# Mutating a nanobody against a bacterial PIN domain

This site on a bacterial PIN domain-containing protein poses a mixed chemical problem. Its helices and loops present methionines, leucines and isoleucines right beside carboxylates and histidines. A binder has to cover the greasy surface without leaving the polar groups cut off from water and unpaired.

Target sequence: MKAVLLDSDIILDAMSDRIPFSDDAIRILNLCERREIHGLTTPVILSNLYYILRRLGMKHTHILDHFRNLLTNILFDIVEIDKKSILEAIDSDFSDFEDAIQNYSAEQHPEISIIITRNTKDYKESNIAVMSPKEFLNSLM

Starting nanobody (VHH): EVQLVESGGGLVQTGDSLRLSCAASGSTSIIVSMAWFRQAPGKQRELVARVRVMGSTDYADFAKVRFTISRDTAKQTVYLQMSSLRPEDTAVYYCAVRDWLYRYWGQGTQVTVSS

Backbone model:
Amino acid sequence: MKAVLLDSDIILDAMSDRIPFSDDAIRILNLCERREIHGLTTPVILSNLYYILRRLGMKHTHILDHFRNLLTNILFDIVEIDKKSILEAIDSDFSDFEDAIQNYSAEQHPEISIIITRNTKDYKESNIAVMSPKEFLNSLM
Amino acid sequence: EVQLVESGGGLVQTGDSLRLSCAASGSTSIIVSMAWFRQAPGKQRELVARVRVMGSTDYADFAKVRFTISRDTAKQTVYLQMSSLRPEDTAVYYCAVRDWLYRYWGQGTQVTVSS
């Protein structure tokens, strides 16, 4: 059973039906819902998604309904963020602090082996595999 | 589960206007987009227009000028306003909605445009 970290762009692509990216994102979320893979995300990603969706005009209660569905039916779990992973992010060569936090929290997690993101170059310093949605889906064939 | 009820199809003449509607019910709070597709006899089903829950739209080239998609979020209803109808618009028109995982289809409504 593969465990993967889903970056915010994957979740947002599915929620916004963003062409051409939404089909691959939805396929990955289908695998997560069927428990063929274990999909995880972080509290930071959820917080950022909330604010993006509010700025795009989605009502507070509607966003929370989507998050409940995501957490109850689709995601396997949320990755914990602790002091150690934040200190590693501070000391890293990542250019984006939030990406560093996601990366070191995923690296510390005992089961996560892949980060799925459309922005693979942002994770070039990662010690675990980083794949685009299409690369990941192709690897399952 | 999302359930779809379509209405507004019928027989009209070239140049007429027609408004299709589709009401979604059930677990509608997780819908991310609503769309109209059409299928003419002997042809593949094709997108006409899509509207996303956040408001952005896509149109097929043939629809960009003559058709308008809109959404009533309070009623979870999607509309297709069709104007300047032509015989080549004759098709079964299908409502579609997408949630995070699946796409749901209506039964279809026939639009027939006579010369």
């Amino acid at each position: 059973m593969k465990a993967v970290l889903l970056d915010s762009d994957i979740i947002l692509d599915a929620m916004s039906d963003r062409i051409p990216f939404s089909d691959d994102a939805i396929r990955i979320l289908n695998l997560c819902e069927r428990r063929e893979i274990h999909g995880l995300t972080t509290p930071v990603i959820l917080s950022n998604l909330y604010y993006i969706l509010r700025r795009l005009g989605m009502k507070h209660t509607h966003i929370l309904d989507h998050f409940r569905n995501l957490l109850t039916n689709i995601l396997f779990d949320i990755v914990e963020i602790d002091k150690k992973s934040i200190l590693e992010a501070i000391d890293s060569d990542f250019s984006d602090f939030e990406d560093a936090i996601q990366n070191y929290s995923a690296e510390q997690h005992p089961e996560i082996s892949i980060i799925i993101t459309r922005n693979t170059k942002d994770y070039k310093e990662s010690n675990i595999a980083v794949m685009s949605p299409k690369e990941f889906l192709n690897s399952l064939m | 589960e999302v359930q779809l009820v379509e209405s507004g199809g019928g027989l009209v003449q070239t140049g007429d206007s027609l408004r299709l509607s589709c009401a979604a019910s059930g677990s509608t709070s997780i819908i991310v987009s609503m769309a109209w597709f059409r299928q003419a006899p002997g042809k593949q089903r094709e997108l006409v227009a899509r509207v996303r829950v956040m408001g952005s739209t896509d149109y097929a080239d043939f629809a960009k000028v003559r058709f308008t998609i809109s959404r009533d979020t309070a009623k979870q209803t999607v509309y297709l306003q069709m104007s300047s109808l032509r015989p080549e618009d004759t098709a079964v028109y299908y409502c579609a909605v997408r949630d995070w995982l699946y796409r749901y289809w209506g039964q279809g409504t026939q639009v027939t445009v006579s010369s």

Numbering runs sequentially along each chain and follows no antibody scheme. All structures and binding effects here are computed predictions, not measurements.

At the start, the binder's CDR1 loop reaches from target His62, Asp65 and His66 across to Met15 and Asp17. CDR2 meets target Asp17 and a patch around Leu56, while CDR3 lies against target Leu29, Leu70 and Ile74. Each mutant is built on the current lead, the best design so far.

## Tyrosine in place of Ser33, phenylalanine in place of Met54

These two mutations move predicted binding upward. Binder Tyr33 still rests against target Asp17 but lacks the serine's hydrogen bond. Phe54 inherits the methionine's contacts with target Ser16, Leu53, Leu56 and Met58, a largely nonpolar patch that may suit a rigid ring.

Elsewhere, binder Ser29 gains a hydrogen bond to target Asp65, while binder Arg50 and Arg98 lose salt bridges to Asp17 and Asp23, respectively. Neither mutation can be credited alone, and both enter the current lead.

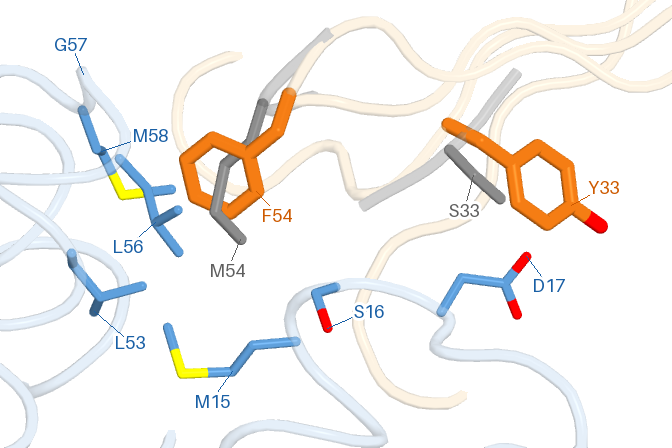
Tyrosine in place of Ser33 and phenylalanine in place of Met54 near target Asp17, Leu53, Leu56 and Met58, with old side chains gray, new ones orange and target residues blue. Only one of the repeated predictions is pictured each time, with dashes for its possible hydrogen bonds; the description keeps to bonds found in a majority of the models.

## Tyrosine in place of Phe54, methionine in place of Arg98

This pair is predicted to reduce affinity sharply. No reliable pose emerges, so only the old contacts offer clues. Binder Arg98 forms a salt bridge with target Asp17 and a hydrogen bond to the Ala14 backbone, and methionine's side chain can supply neither. Tyrosine also brings a hydroxyl to the target's leucine patch. Either could be costly, and neither is kept.

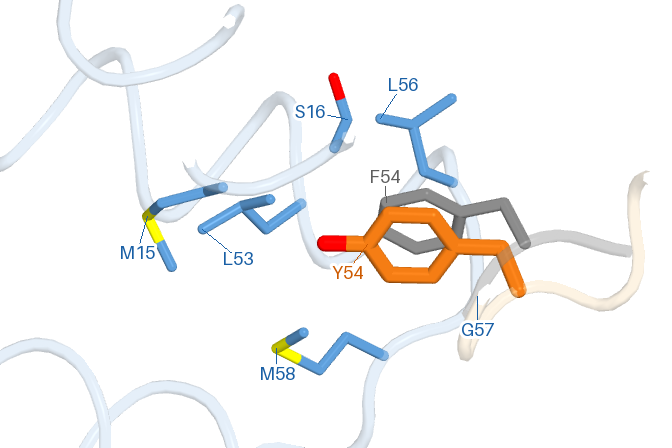
Tyrosine in place of Phe54, beside target Leu53, Leu56 and Met58.

## Proline in place of Arg52, isoleucine in place of Leu101

With these mutations, modelled binding comes out far weaker than for the current lead. Binder Arg52 holds target Asp17 by both side chain and backbone, whereas proline makes no lasting contact. Ile101 keeps the leucine's neighbours, target Leu29, Asn30, Glu33 and Ile74. The missing arginine is thus the likelier cause, though the pair cannot prove it.

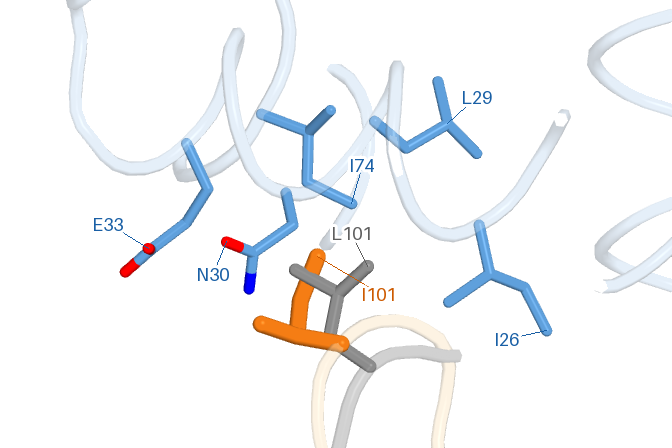
Isoleucine in place of Leu101, among target Leu29, Asn30, Glu33 and Ile74.

## Aspartate in place of Phe54

This mutation leaves the nanobody a much weaker predicted binder, with no dependable placement on the target. The ring it removes covers target Leu53, Leu56 and Met58. A short carboxylate would cover less and would have to shed water with no positive partner among those residues, which plausibly explains the loss.

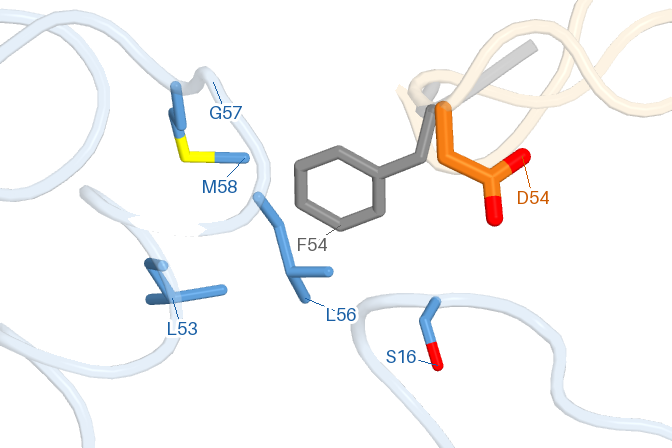
Aspartate in place of Phe54, laid onto the earlier pose beside target Leu53, Leu56 and Met58.

## Aspartate in place of Ser29, glycine in place of Arg50

Computed binding moves steeply downward, and the geometry of the complex becomes uncertain. Binder Ser29 hydrogen-bonds to target Asp65, so an aspartate here would probably face a like charge. Binder Arg50 only grazes target Asp17, but glycine removes a nearby positive charge and may loosen the backbone. The two effects cannot be separated.

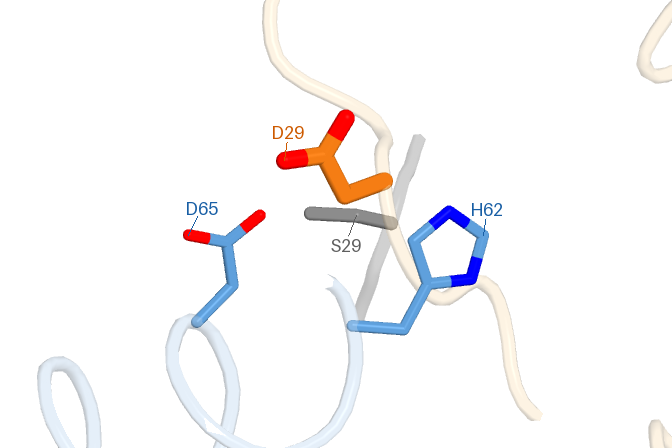
Aspartate in place of Ser29, laid onto the earlier pose near target His62 and Asp65.

## Phenylalanine in place of Trp100

In the modelled complex, this is an affinity-enhancing change. Binder Phe100 retains the contacts with target Met15, His66, Leu70 and Ile74, while giving up Ile11, Leu29 and the tryptophan's hydrogen bond to His66.

Its neighbours adjust: binder Ile30 reaches target Met58, binder Leu101 reaches target Ile26, and binder Ser29 lets go of target Asp65. The smaller ring may let the loops settle more comfortably, so touching more residues need not mean fitting better. Phe100 joins the current lead.

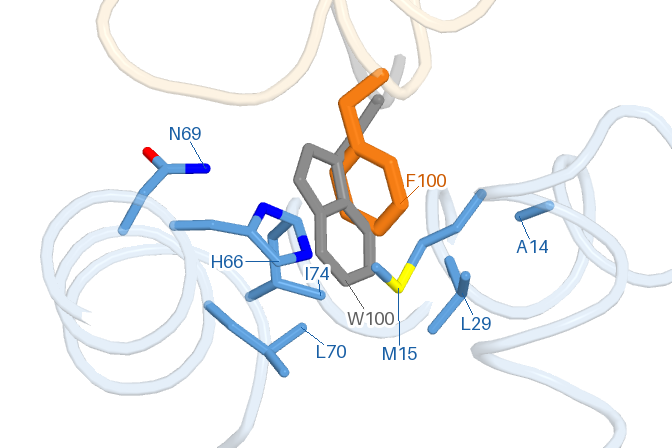
Phenylalanine in place of Trp100, among target Met15, His66, Leu70 and Ile74.

## Serine in place of Phe100, histidine in place of Tyr102

Predicted binding comes out much weaker than for the current lead, and no trustworthy pose is found. Serine is probably too small and polar to replace a ring against target Met15, Leu70 and Ile74. Histidine, shorter than binder Tyr102, may also miss that residue's hydrogen bond to target Glu33.

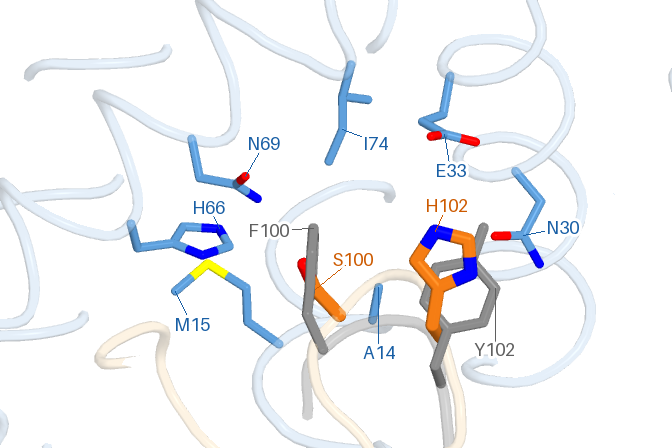
Serine in place of Phe100 and histidine in place of Tyr102, near target Met15, Glu33, His66 and Ile74.

## Tyrosine in place of Arg52

This single mutation is expected to leave a far weaker binder. The mutant's contacts cannot be read with confidence, but the arginine it lacks makes a salt bridge and a backbone hydrogen bond with target Asp17. Tyrosine offers bulk and a hydroxyl without charge, which suggests that this position depends on arginine's charge and reach.

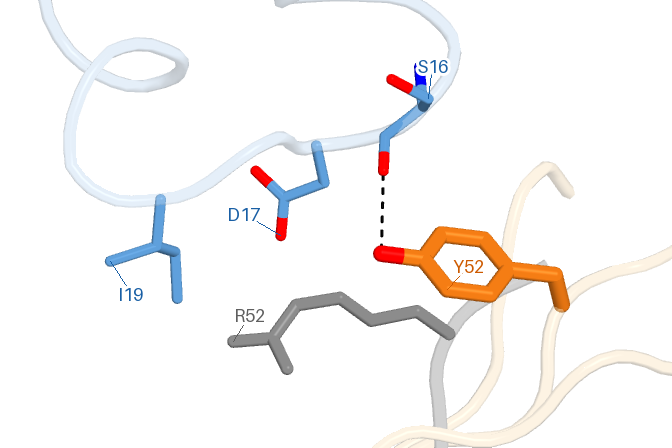
Tyrosine in place of Arg52, beside target Ser16, Asp17 and Ile19.

## Asparagine in place of Val32, arginine in place of Tyr102

The predicted direction for binding is downward. Locally, both mutations look reasonable: binder Asn32 stays on target Met15 and adds a hydrogen bond to the Ala14 backbone, while Arg102 replaces a hydrogen bond to target Glu33 with a salt bridge. However, binder Arg98 loses its own bonds to target Ala14 and Asp17. New polar contacts may be displacing more valuable ones.

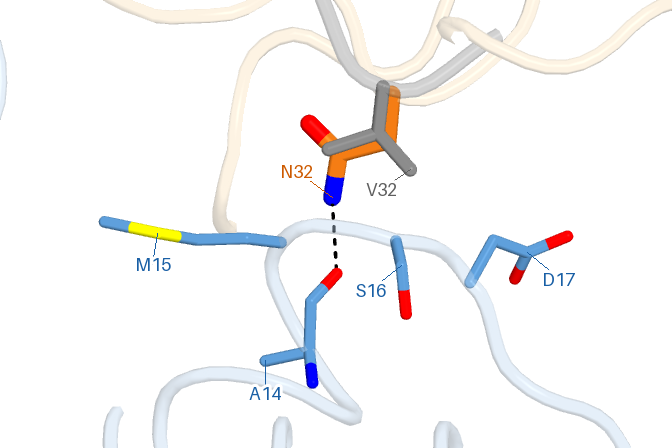
Asparagine in place of Val32, near target Ala14, Met15 and Asp17.

## Histidine in place of Ser29, leucine in place of Ile30

Together these mutations enhance computed affinity. Where binder Ser29 hydrogen-bonds to target His66, His29 lies against His62 and Asp65 and bonds to both. Binder Leu30 keeps target His66 and exchanges Met58 for Asp65 and Asn69. An imidazole can both donate and accept hydrogen bonds, which may suit this polar helix face, although the gain belongs to the pair. Both are carried forward.

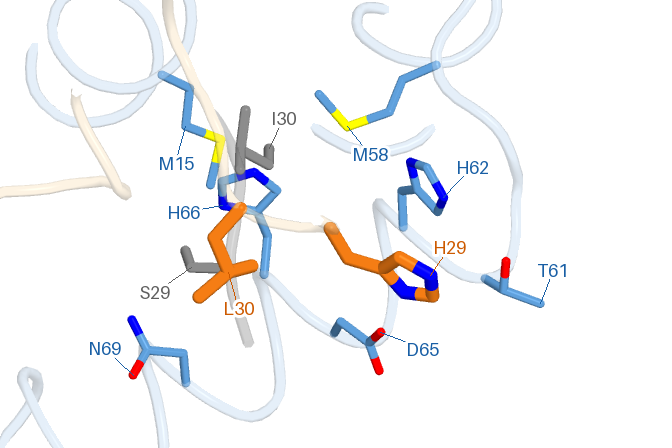
Histidine in place of Ser29 and leucine in place of Ile30, along target His62, Asp65, His66 and Asn69.

## Aspartate in place of Phe54, glycine in place of Phe100

With this pair, predicted binding falls far below that of the current lead, and the nanobody has no well-defined pose. One ring is taken from target Leu56 and Met58, the other from Met15, Leu70 and Ile74. Because aspartate at binder position 54 is already very damaging alone, the mutant says little about glycine itself.

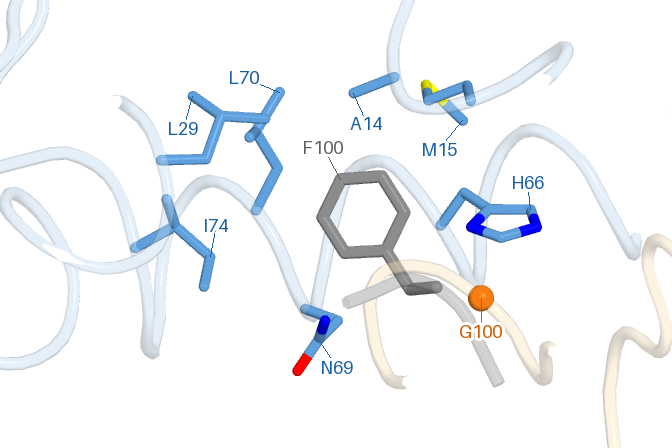
Glycine in place of Phe100, facing target Met15, His66, Leu70 and Ile74.

## Lysine in place of Arg50, serine in place of Val53

These mutations make the nanobody a stronger predicted binder. Lys50 preserves the salt bridge that Arg50 has by now regained with target Asp17, and also presses against that residue. Binder Ser53, like the valine, only brushes the target.

The benefit may be partly indirect. The backbones of binder Leu30 and Ile31 gain hydrogen bonds to target His66 and His62, and binder Arg52 gains one to the Ser16 backbone, although binder Val32 and Phe54 lose some packing. Both mutations pass into the current lead.

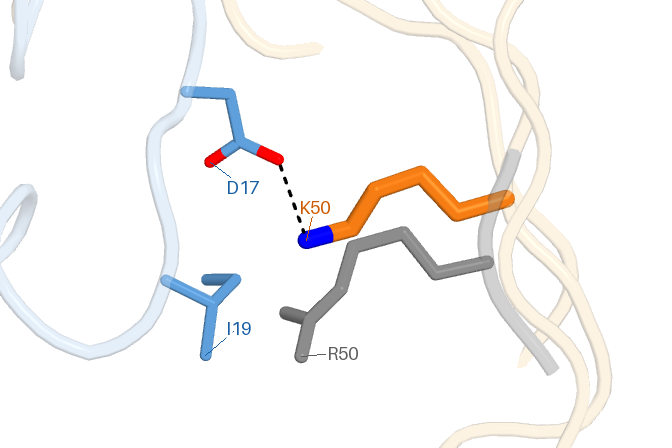
Lysine in place of Arg50, beside target Asp17 and Ile19.

## Valine in place of Leu101

Modelled binding turns sharply downward. Binder Leu101 spans target Ile26, Leu29, Glu33 and Ile74, while valine, one carbon shorter, reaches only Asn30 and Ile74. Binder Phe100 also shifts, leaving target His66 for Ala14 and Leu29. Nonpolar character alone seems insufficient here without the length to cross this surface.

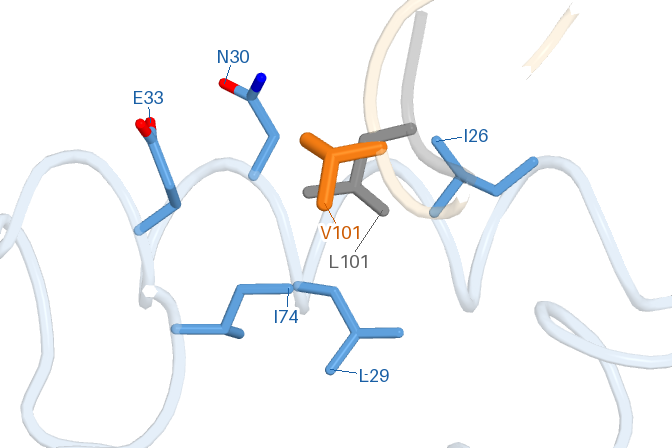
Valine in place of Leu101, near target Ile26, Leu29, Asn30, Glu33 and Ile74.

## Threonine in place of Ser53, tyrosine in place of Phe100

This is predicted to be a strongly affinity-reducing pair. Binder Thr53 loses even the serine's faint contact. Tyr100 hydrogen-bonds to target Asn69 and the His66 backbone but no longer touches Leu70, and the backbone bonds from binder Leu30 and Ile31 disappear. Satisfying the new hydroxyl may pull the interface out of register, though threonine could contribute.

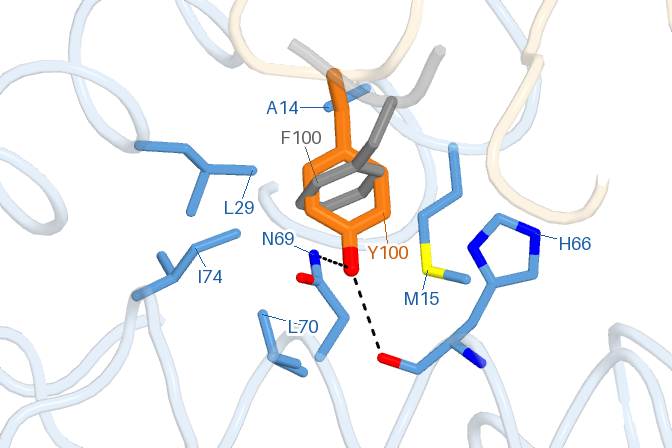
Tyrosine in place of Phe100, among target Met15, His66, Asn69 and Leu70.

## Arginine in place of Tyr33

Computed binding comes out far weaker than for the current lead, with no convincing pose. Binder Tyr33 rests on target Asp17, so a positive charge might seem welcome. Yet binder Lys50, Arg52 and Arg98 already surround that carboxylate, and another cation may crowd and repel them while sacrificing the ring's packing.

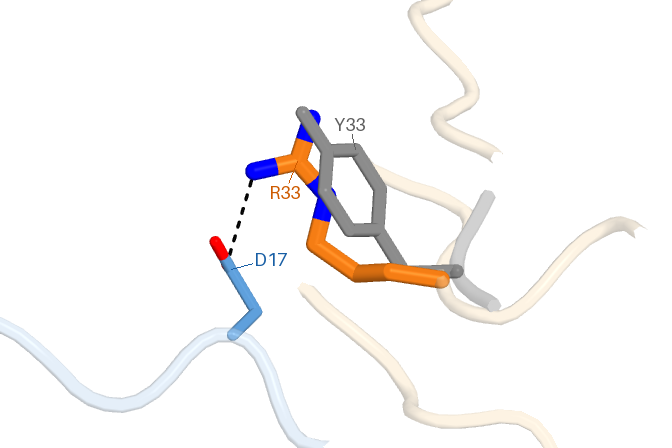
Arginine in place of Tyr33, next to target Asp17.

## Serine in place of His29, serine in place of Phe100

The two serines leave a weaker predicted binder. Binder Ser29 still engages target His62 and Asp65, but Ser100 merely skims the surface that the ring covers, and binder Leu30 and Ile31 lose their backbone bonds. Lost nonpolar packing is a likely cause. The contacts do not explain why the drop is milder than in the earlier Ser100 mutant.

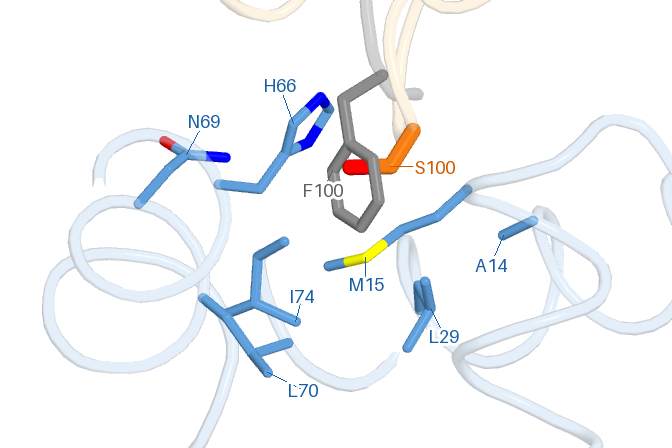
Serine in place of Phe100, facing target Met15, His66, Leu70 and Ile74.

## What this target wants from a binder

The best design overall is the lead that acquires Lys50 and Ser53, and it also carries His29, Leu30, Tyr33, Phe54 and Phe100. It is predicted to bind far better than the starting nanobody, through a confidently modelled interface.

Final sequence: EVQLVESGGGLVQTGDSLRLSCAASGSTHLIVYMAWFRQAPGKQRELVAKVRSFGSTDYADFAKVRFTISRDTAKQTVYLQMSSLRPEDTAVYYCAVRDFLYRYWGQGTQVTVSS

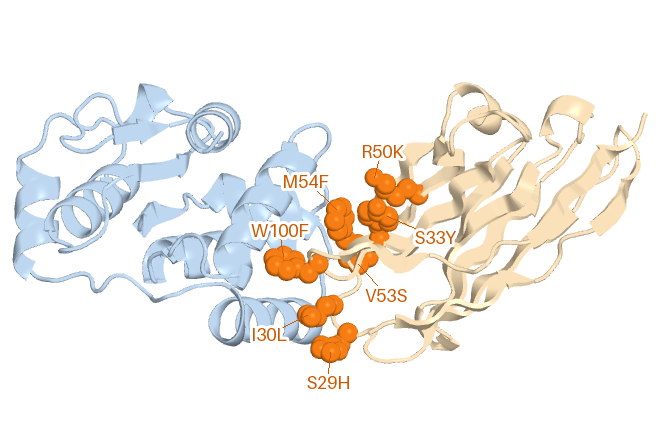
The whole final complex, with the target pale blue, the binder pale orange and the side chains that differ from the start as orange spheres.

On the target's nonpolar surfaces, the predictions favor plain hydrophobic side chains of matching size: binder Phe54 against Leu56 and Met58, binder Phe100 against Met15, Leu70 and Ile74, and binder Leu101 across Ile26 and Leu29. Around target Asp17, they favor the positive charges of binder Lys50, Arg52 and Arg98, with a neutral Tyr33 alongside. At the polar edges, they favor binder His29 and Leu30 along the helix bearing target His62 and Asp65, and binder Tyr102 hydrogen-bonded to target Glu33.

The clearest things to avoid in the binder, each predicted from a single mutation, are a carboxylate at 54, tyrosine at 52, a shorter side chain at 101 and an extra arginine at 33. Paired mutations also argue, less directly, against small or hydroxyl-bearing residues at 100. A new hydrogen bond or salt bridge is no guarantee of better predicted binding, so weigh it against what the rest of the interface gives up.